The starting design is a 66-residue minibinder that lays its fourth strand alongside a strand of its target, a regulator of ribonuclease activity B domain-containing protein from Alphaproteobacteria. All structures and changes in binding described here are computed, not measured.

Target: MSDLPFDPDRLAEELAADADVVRALRDNGDVPAIVRPVDAHFVGEPATIAQLEGEVEALGWTIVEVNLEEDGYVTLSLQREQTTTDEALRTLTEDALRIEAAYDVSYDGWGTVAESGEAG

Starting design: MKKKLLERAKNKKGDRVEIYLVESPKDPSRYYYLLEIYDEKKGEVKESFFHHRGSWKRILKRAIKQ

In silico complex, binder last:
């Protein structure tokens, strides 16, 4: 238990919230097996985000945006190609919480487009 | 779940973009954002984006830059 990379209550909370979004995707015609870009966002102080920014590509992410917020915090928006299967999204959430714990940033959620398999 | 419009805008192509808060009536701490891009000609949704948390203003701002 003490070797977990993040707070188990954090994980349970995030997985419960993920379930709501997954259900919404399914209800809107999303085909889970389709690979699409999936975003994840992290908020932190500038120096903290800069450290994470230097390492995220080695962790399998592409940087989409870096936004300096009016309050001085920085939002790092990352993207990776994956499915929206239950398994893939659980892995996403676990990976995000590991980043949150390892870099002292705040995970600020994920998002994606619903993919029906029809050309957009 | 209860859907509430937060803001309506247009992207660079002139498509209507709407962002909604979708929340549980039992537990308002459990919510997500829905961003819809409409086919301007038909008024039908052509893309739907689902976001667990985050800044809805940033989500909208990014969508309308496109």
């Amino acid at each position: 238990m003490s070797d977990l990379p993040f707070d188990p209550d954090r994980l349970a909370e995030e997985l419960a919230a993920d379930a709501d979004v997954v259900r919404a995707l399914r209800d809107n015609g999303d085909v889970p097996a389709i690979v699409r870009p999936v975003d994840a966002h992290f908020v932190g102080e500038p120096a903290t985000i800069a450290q994470l920014e230097g390492e995220v590509e080695a962790l399998g992410w592409t940087i989409v945006e870096v936004n300096l917020e009016e309050d001085g915090y920085v939002t790092l928006s990352l993207q990776r190609e994956q499915t929206t299967t239950d398994e893939a999204l659980r892995t996403l959430t676990e990976d995000a919480l590991r980043i949150e714990a390892a870099y002292d940033v705040s995970y600020d959620g994920w998002g994606t487009v619903a993919e029906s398999g029809e050309a957009g | 779940m209860k859907k509430k419009l937060l803001e309506r805008a247009k992207n660079k192509k002139g498509d209507r973009v709407e962002i909604y808060l979708v929340e549980s009536p039992k537990d308002p701490s459990r919510y997500y954002y829905l961003l819809e891009i409409y086919d301007e000609k038909k008024g039908e949704v052509k893309e739907s984006f689902f976001h667990h948390r985050g800044s809805w203003k940033r989500i909208l701002k990014r969508a309308i830059k496109q």

Backbone hydrogen bonds pair binder Ser48, Phe50, His52 and Gly54 with target Ala114, Thr112, Trp110 and Asp108, respectively. Binder Phe50 rests on a helical patch formed by target Ala24, Leu25 and Asn28, while binder Tyr32 covers target Val21 and Ala24. Around this core, binder Arg30, Arg53, Arg58 and Arg62 form salt bridges with target Asp20, Glu14, Glu69 and Asp39, in that order. Each variant is made from the template, meaning the best design so far.

## Variant 1: Arg53Lys

In simulations of the complex, the Arg53Lys variant is predicted to bind more favorably than the starting design, and it becomes the template. Like arginine, this loop lysine bridges to target Glu14 near the positive target Arg10. It also packs against target Asp108, which may explain the gain.

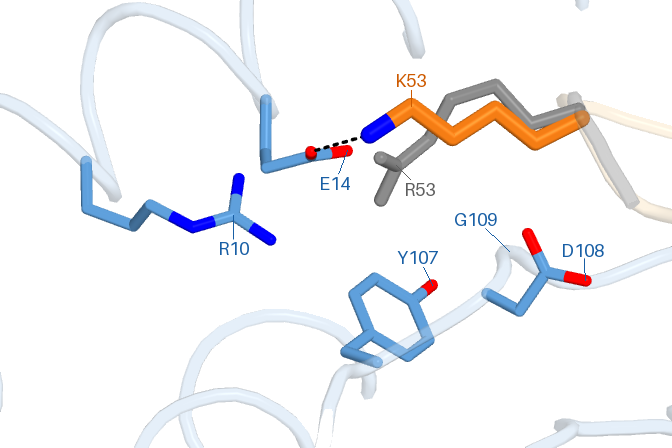
Arg53Lys, with the old side chain in gray, the new in orange, and target residues including Arg10, Glu14 and Asp108 in blue. Here and below, any dashes link polar atoms that lie close in one sampled model; only those that persist from model to model count as bonds in the text.

## Variant 2: Ser48Ala/Ser55Lys/Arg62Met

The Ser48Ala/Ser55Lys/Arg62Met complex is predicted to be less tight than the template's. Ala48 keeps its backbone bond, and Lys55 gains a salt bridge to target Asp108. In the binder's helix, Met62 touches target His41 and Ser77 but gives up the bridge to target Asp39, a plausible cost.

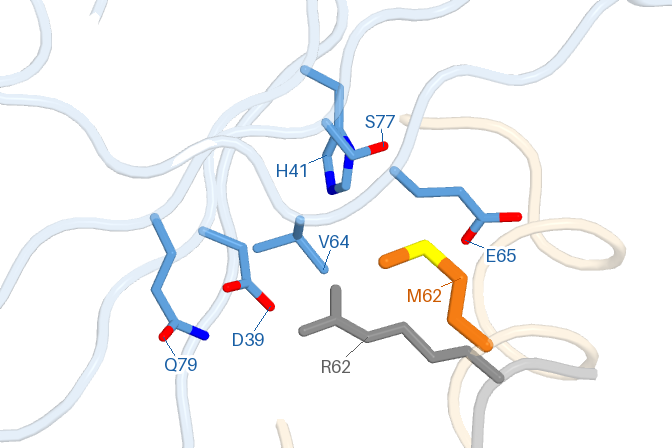
Arg62Met near target Asp39, His41, Val64 and Ser77.

## Variant 3: His51Lys

With His51Lys, the binder is expected to hold the target less firmly. The lysine leaves target Gly111 for target His41 and the backbone of target Asp108. Binder Gly54 loses its own bond to that backbone, suggesting that the end of the strand pairing is disturbed.

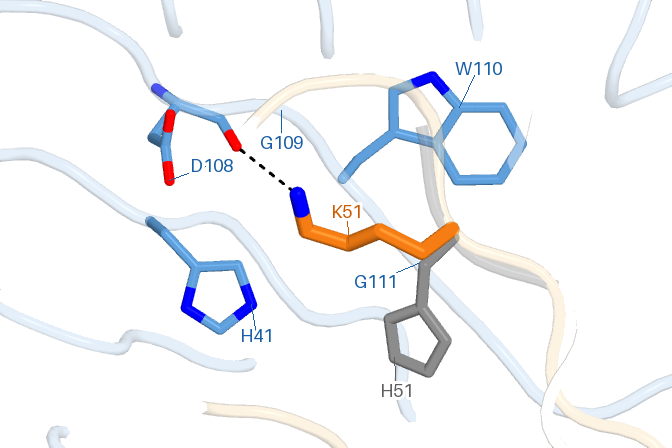
His51Lys beside target His41, Asp108 and Gly111.

## Variant 4: Tyr32Asp/Glu47Asp/Phe50Trp

Tyr32Asp/Glu47Asp/Phe50Trp is computed to bind far less favorably than the template. No reliable bound arrangement emerges, so contacts cannot explain the result. Replacing an aromatic ring with a carboxylate beside nonpolar target Val21 and Ala24 is one suspect.

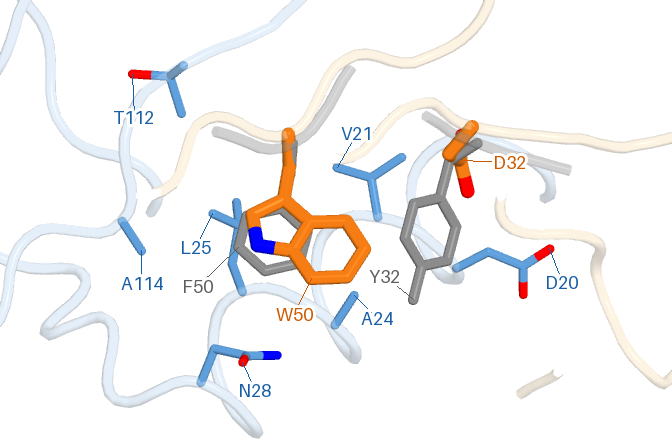
Phe50Trp and Tyr32Asp with target Asp20, Val21, Ala24 and Leu25.

## Variant 5: Gly54Asn

The Gly54Asn complex is predicted to be much looser than the template's. The binder shifts, losing backbone bonds to target Asp108 and Ala114 at opposite ends of the pairing. Glycine permits backbone angles that most residues resist, and this loop may depend on that freedom.

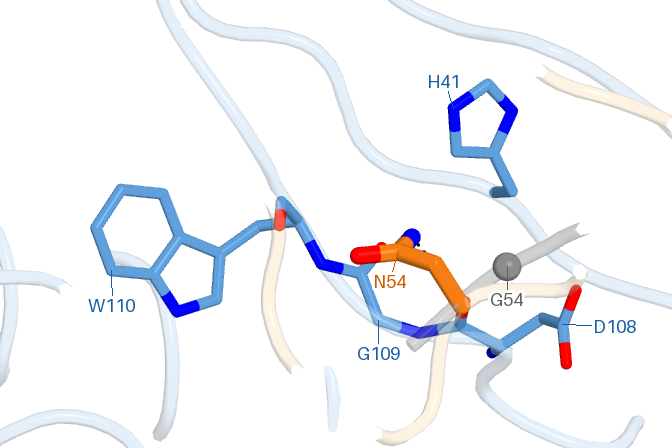
Gly54Asn near target Asp108, Gly109 and Trp110.

## Variant 6: Arg30Ser/Phe50Leu/Lys65Tyr

With Arg30Ser/Phe50Leu/Lys65Tyr, the modelled hold on the target weakens. Ser30 offers target Asp20 a hydrogen bond in place of a salt bridge. Leu50 still covers target Ala24 and Leu25 but misses target Asn28 and Ala114, and Tyr65 finds no lasting partner. Lost charge and reduced packing may both contribute.

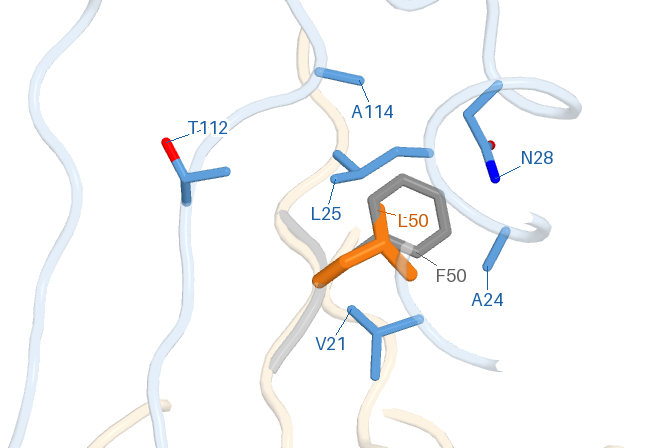
Phe50Leu with target Ala24, Leu25, Asn28 and Ala114.

## Variant 7: Ser48Asp/Lys53His/Arg62His

The computed binding of Ser48Asp/Lys53His/Arg62His is far less favorable than the template's. His62 finds target Glu65, but the salt bridges to target Glu14 and Asp39 disappear, as do backbone bonds to target Ala114 and Asp108. A more negative binder probably suits this acidic surface poorly.

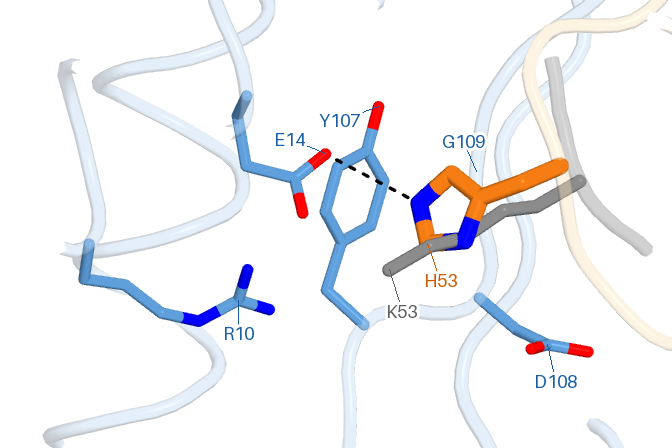
Lys53His near target Arg10, Glu14 and Asp108.

## Variant 8: Ser48Lys

The Ser48Lys complex is computed to be far less tight than the template's. Lys48 gains a salt bridge to target Asp39 but loses the backbone bond to target Ala114. The binder shifts, and its Phe49 displaces Phe50 from the helical patch. The new bridge apparently cannot pay for this rearrangement.

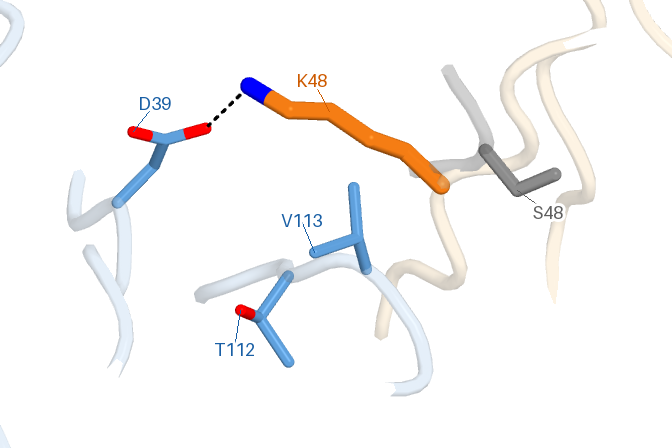
Ser48Lys near target Asp39, Thr112 and Val113, with the old binder overlaid on the new pose.

## Variant 9: Phe50Thr

With Phe50Thr, the binder is predicted to grip far less firmly. The small, polar threonine bonds to the backbone of target Trp110, abandoning both the helical patch and the pairing with target Thr112. This isolated change suggests that a large nonpolar side chain anchors the strand.

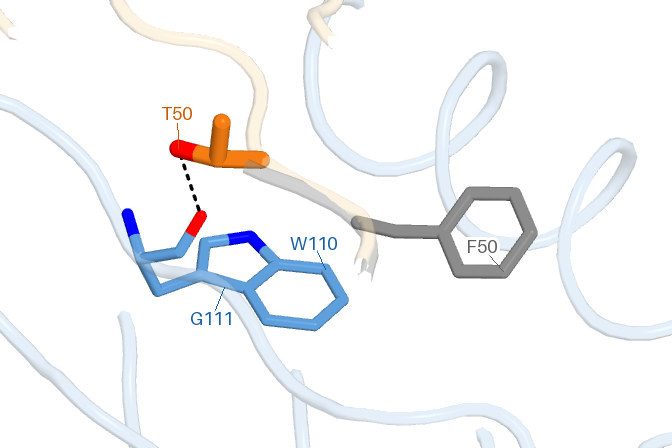
Phe50Thr beside target Trp110 and Gly111, with the old binder overlaid on the new pose.

## Variant 10: Tyr32Arg/Gly54His/Arg62Asn

In simulations, Tyr32Arg/Gly54His/Arg62Asn is predicted to bind much less favorably than the template. The binder cannot be placed with confidence, leaving no contacts to interpret. It loses an aromatic ring, the loop glycine and a salt-bridging arginine together, and any of these could matter.

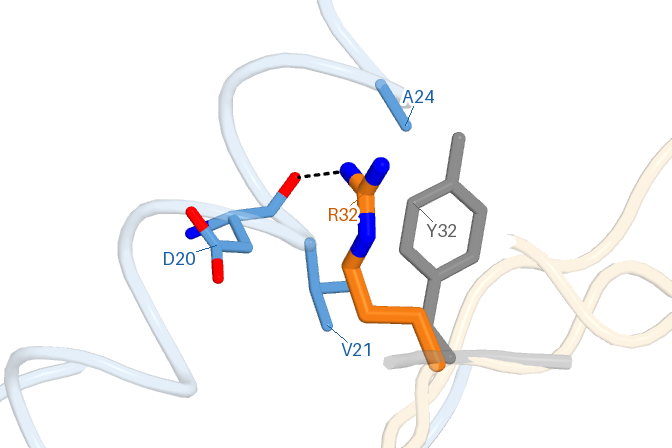
Tyr32Arg with target Asp20, Val21 and Ala24.

## Variant 11: Phe50Trp

The Phe50Trp complex is predicted to be looser than the template's. Trp50 keeps the backbone bond and touches target Leu25, Asn28 and Ala114, but no longer target Ala24. The larger ring seems to fit this patch less well.

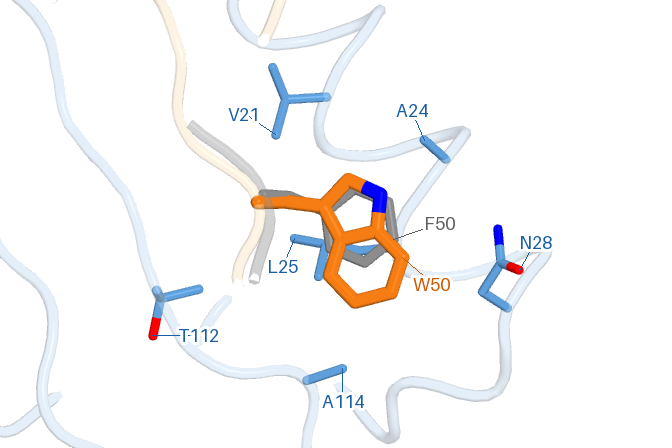
Phe50Trp near target Ala24, Leu25, Asn28 and Ala114.

## Variant 12: His52Trp/Lys53Phe/Arg62Phe

With His52Trp/Lys53Phe/Arg62Phe, the computed hold is far weaker, and there is no dependable pose to show why. Bulky aromatics replace the polar partners of target Glu14 and Asp39, probably a poor match for those carboxylates.

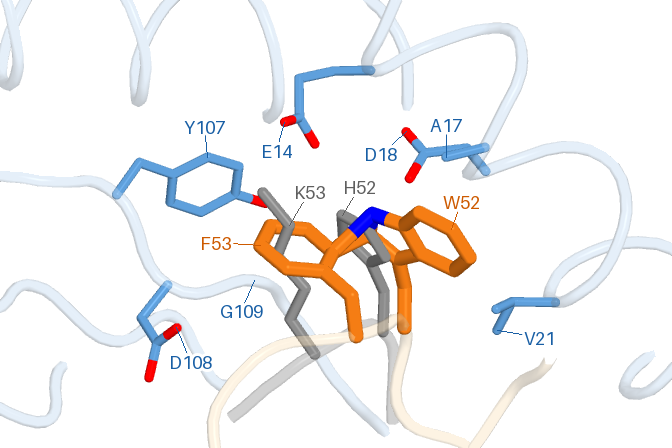
His52Trp and Lys53Phe with target Glu14, Ala17 and Asp108.

## Variant 13: Tyr32Leu/Arg58His/Arg62Tyr

Tyr32Leu/Arg58His/Arg62Tyr is modelled as binding far less favorably than the template. Leu32 loses target Ala24. His58 hydrogen-bonds to target Glu69 but lacks the template's bridge from Arg58 to target Asp108, while Tyr62 keeps target Val64 and loses target Asp39. The new contacts apparently do not make up for the lost ones.

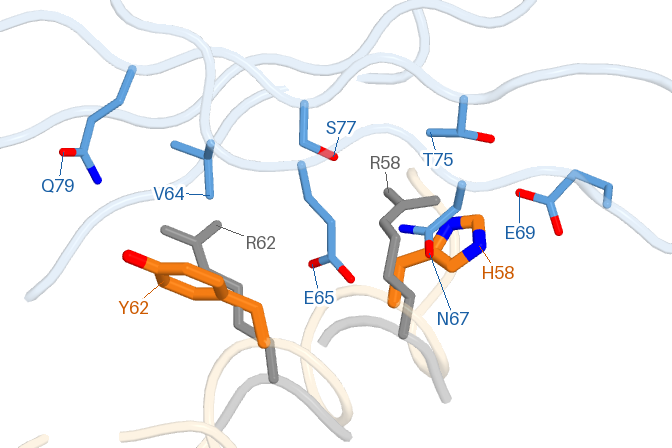
Arg58His and Arg62Tyr near target Val64, Glu69 and Thr75.

## Variant 14: Arg30Tyr/Phe49Met/Phe50Tyr

The Arg30Tyr/Phe49Met/Phe50Tyr complex is predicted to be about as tight as the template's, so the template stays. Tyr50 preserves the patch contacts and adds a hydrogen bond to target Asn28, and Met49 still touches target Val113. Tyr30 lies against target Ala16 and Ala17 but forfeits the bridge to target Asp20. Gains and losses may cancel.

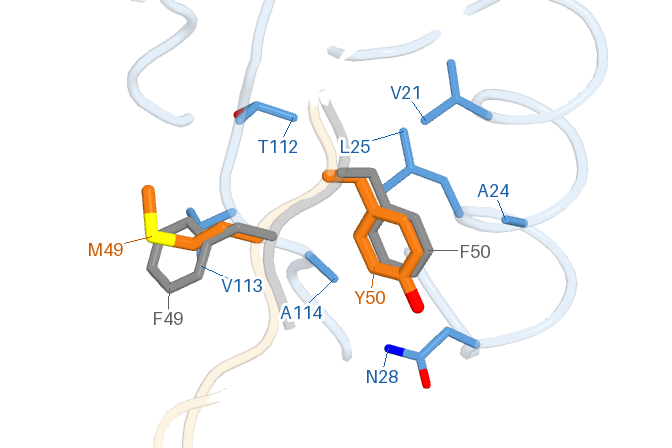
Phe50Tyr and Phe49Met beside target Ala24, Asn28 and Val113.

## Variant 15: Glu47Leu/Lys53Asn/Arg58Lys

With Glu47Leu/Lys53Asn/Arg58Lys, the binder is expected to hold less firmly. Leu47 gains packing against target Asn28 and a backbone bond to target Ala114, and Lys58 bridges to target Glu69 instead of target Asp108. Neutral Asn53 loses the bridge to target Glu14, which may outweigh the gains.

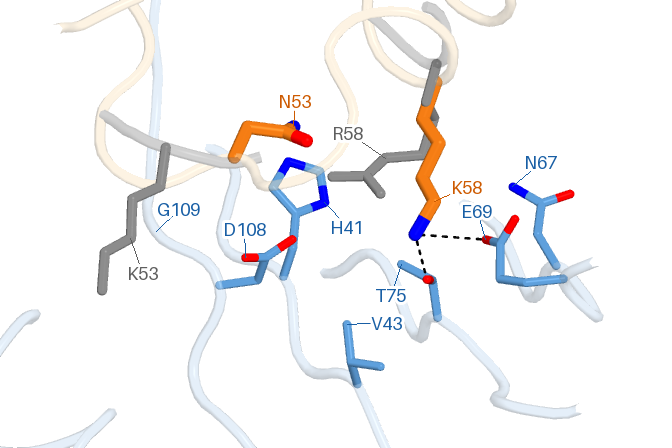
Arg58Lys and Lys53Asn near target Glu69, Thr75 and Asp108.

## Variant 16: Glu47Leu/His51Lys/His52Leu

In simulations, Glu47Leu/His51Lys/His52Leu is predicted to bind more favorably, and it becomes the new template. The register, meaning which residues pair across the strands, slips by one. Binder Leu47, Phe49, Lys51 and Lys53 now pair with target Ala114, Thr112, Trp110 and Asp108. Binder Phe49 takes over the helical patch, Lys51 lies against target Ala17, and Leu52 meets target His41 and Gly109.

His51Lys alone is predicted to be unfavorable, so its effect appears to depend on its neighbors. No single change can take the credit.

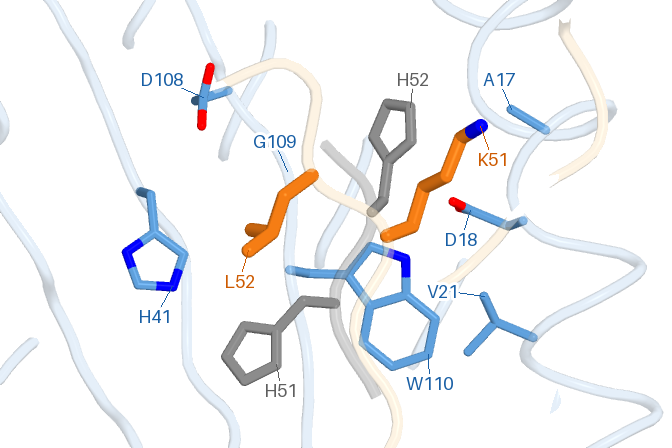
His52Leu and His51Lys near target Ala17, His41 and Trp110, with the old binder overlaid on the new pose.

## Variant 17: Arg30Lys/Phe49Arg/Leu52Asp

The Arg30Lys/Phe49Arg/Leu52Asp complex is modelled as less tight than the new template's, and the binder sits differently. Arg49 leaves the helical patch for target Glu14 and Asp18, Lys30 bridges to target Glu13 instead of target Asp20, and Asp52 lies near target Asp108. Lost packing and like-charge repulsion are plausible costs.

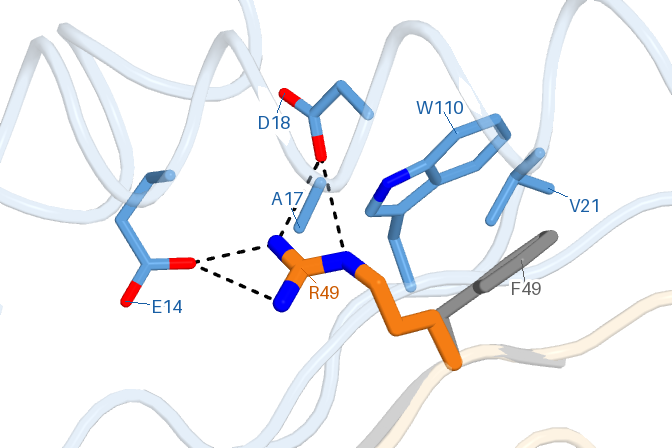
Phe49Arg near target Glu14, Asp18 and Trp110, with the old binder overlaid on the new pose.

## Variant 18: Glu7Tyr

With Glu7Tyr, the predicted hold is far weaker. Neither side chain at this first-strand position touches the target consistently, so direct contacts do not explain the result. Elsewhere, binder Arg30 loses target Asp20 and binder Tyr32 loses target Ala24, hinting at an indirect effect.

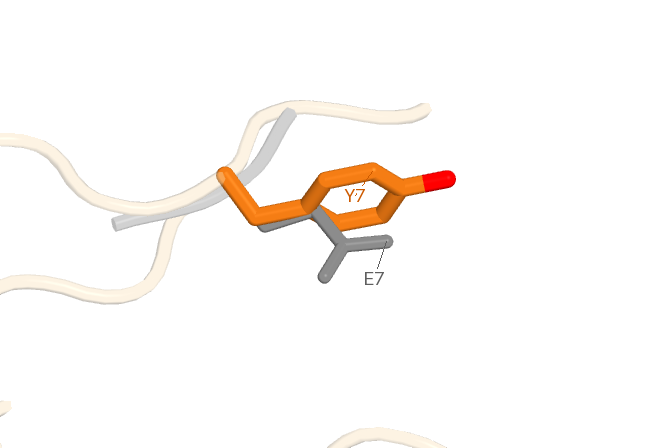
Glu7Tyr, with the old binder overlaid on the new pose and no target residue close enough to draw.

## Variant 19: Tyr32Leu/Lys53Glu/Gly54Met

Tyr32Leu/Lys53Glu/Gly54Met is computed to bind less favorably than the template. Leu32 again misses target Ala24. Glu53 and Met54 both keep backbone bonds to target Asp108, but the charge reversal removes the bridge to target Glu14, probably part of the penalty.

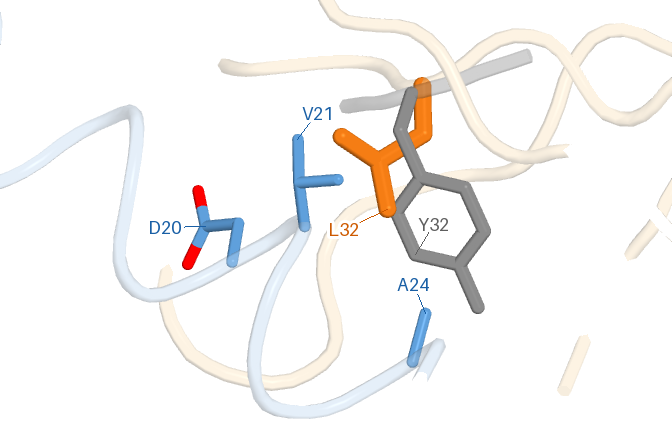
Tyr32Leu beside target Asp20, Val21 and Ala24.

## The final design

The best design is variant 16, which carries Glu47Leu/His51Lys/His52Leu/Arg53Lys and is predicted to bind far more favorably than the start.

Final design: MKKKLLERAKNKKGDRVEIYLVESPKDPSRYYYLLEIYDEKKGEVKLSFFKLKGSWKRILKRAIKQ

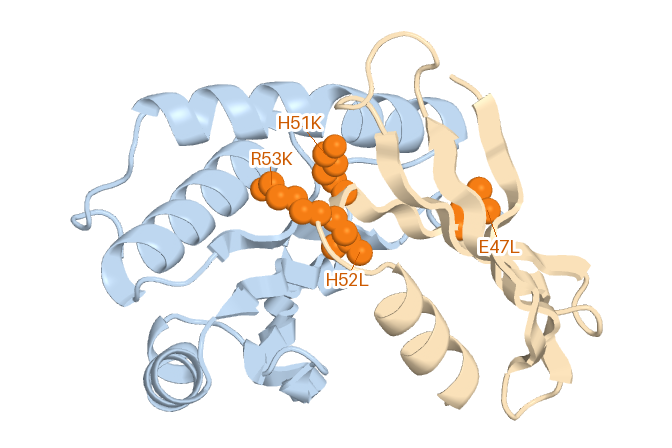
The whole final complex, with the target in pale blue, the binder in pale orange and side chains that differ from the start as orange spheres.

## What the target wants

The predictions favor a binder strand paired along target Asp108 to Ala114, with an aromatic ring on target Ala24, Leu25 and Asn28. Binder Phe49 supplies that ring in the final design, flanked by nonpolar Leu47 and Leu52. In the original register, where binder position 50 supplies it, tyrosine appears tolerated alongside other changes, tryptophan fares worse and threonine far worse. Moving Phe49 onto the patch is not sufficient in itself, as Ser48Lys shows.

Around the strand, the predictions favor keeping binder Tyr32 over target Val21 and Ala24, and glycine at binder position 54. They also favor positive side chains facing the acidic rim: binder Lys53 for target Glu14 and, on evidence from combined changes only, binder Arg62 for target Asp39.

The changes to avoid, by these predictions, are shrinking the aromatic anchor, replacing the loop glycine, removing or reversing those positive charges, and gaining a salt bridge at the expense of strand pairing. Even a position away from the interface, such as binder Glu7, cannot be assumed free to change.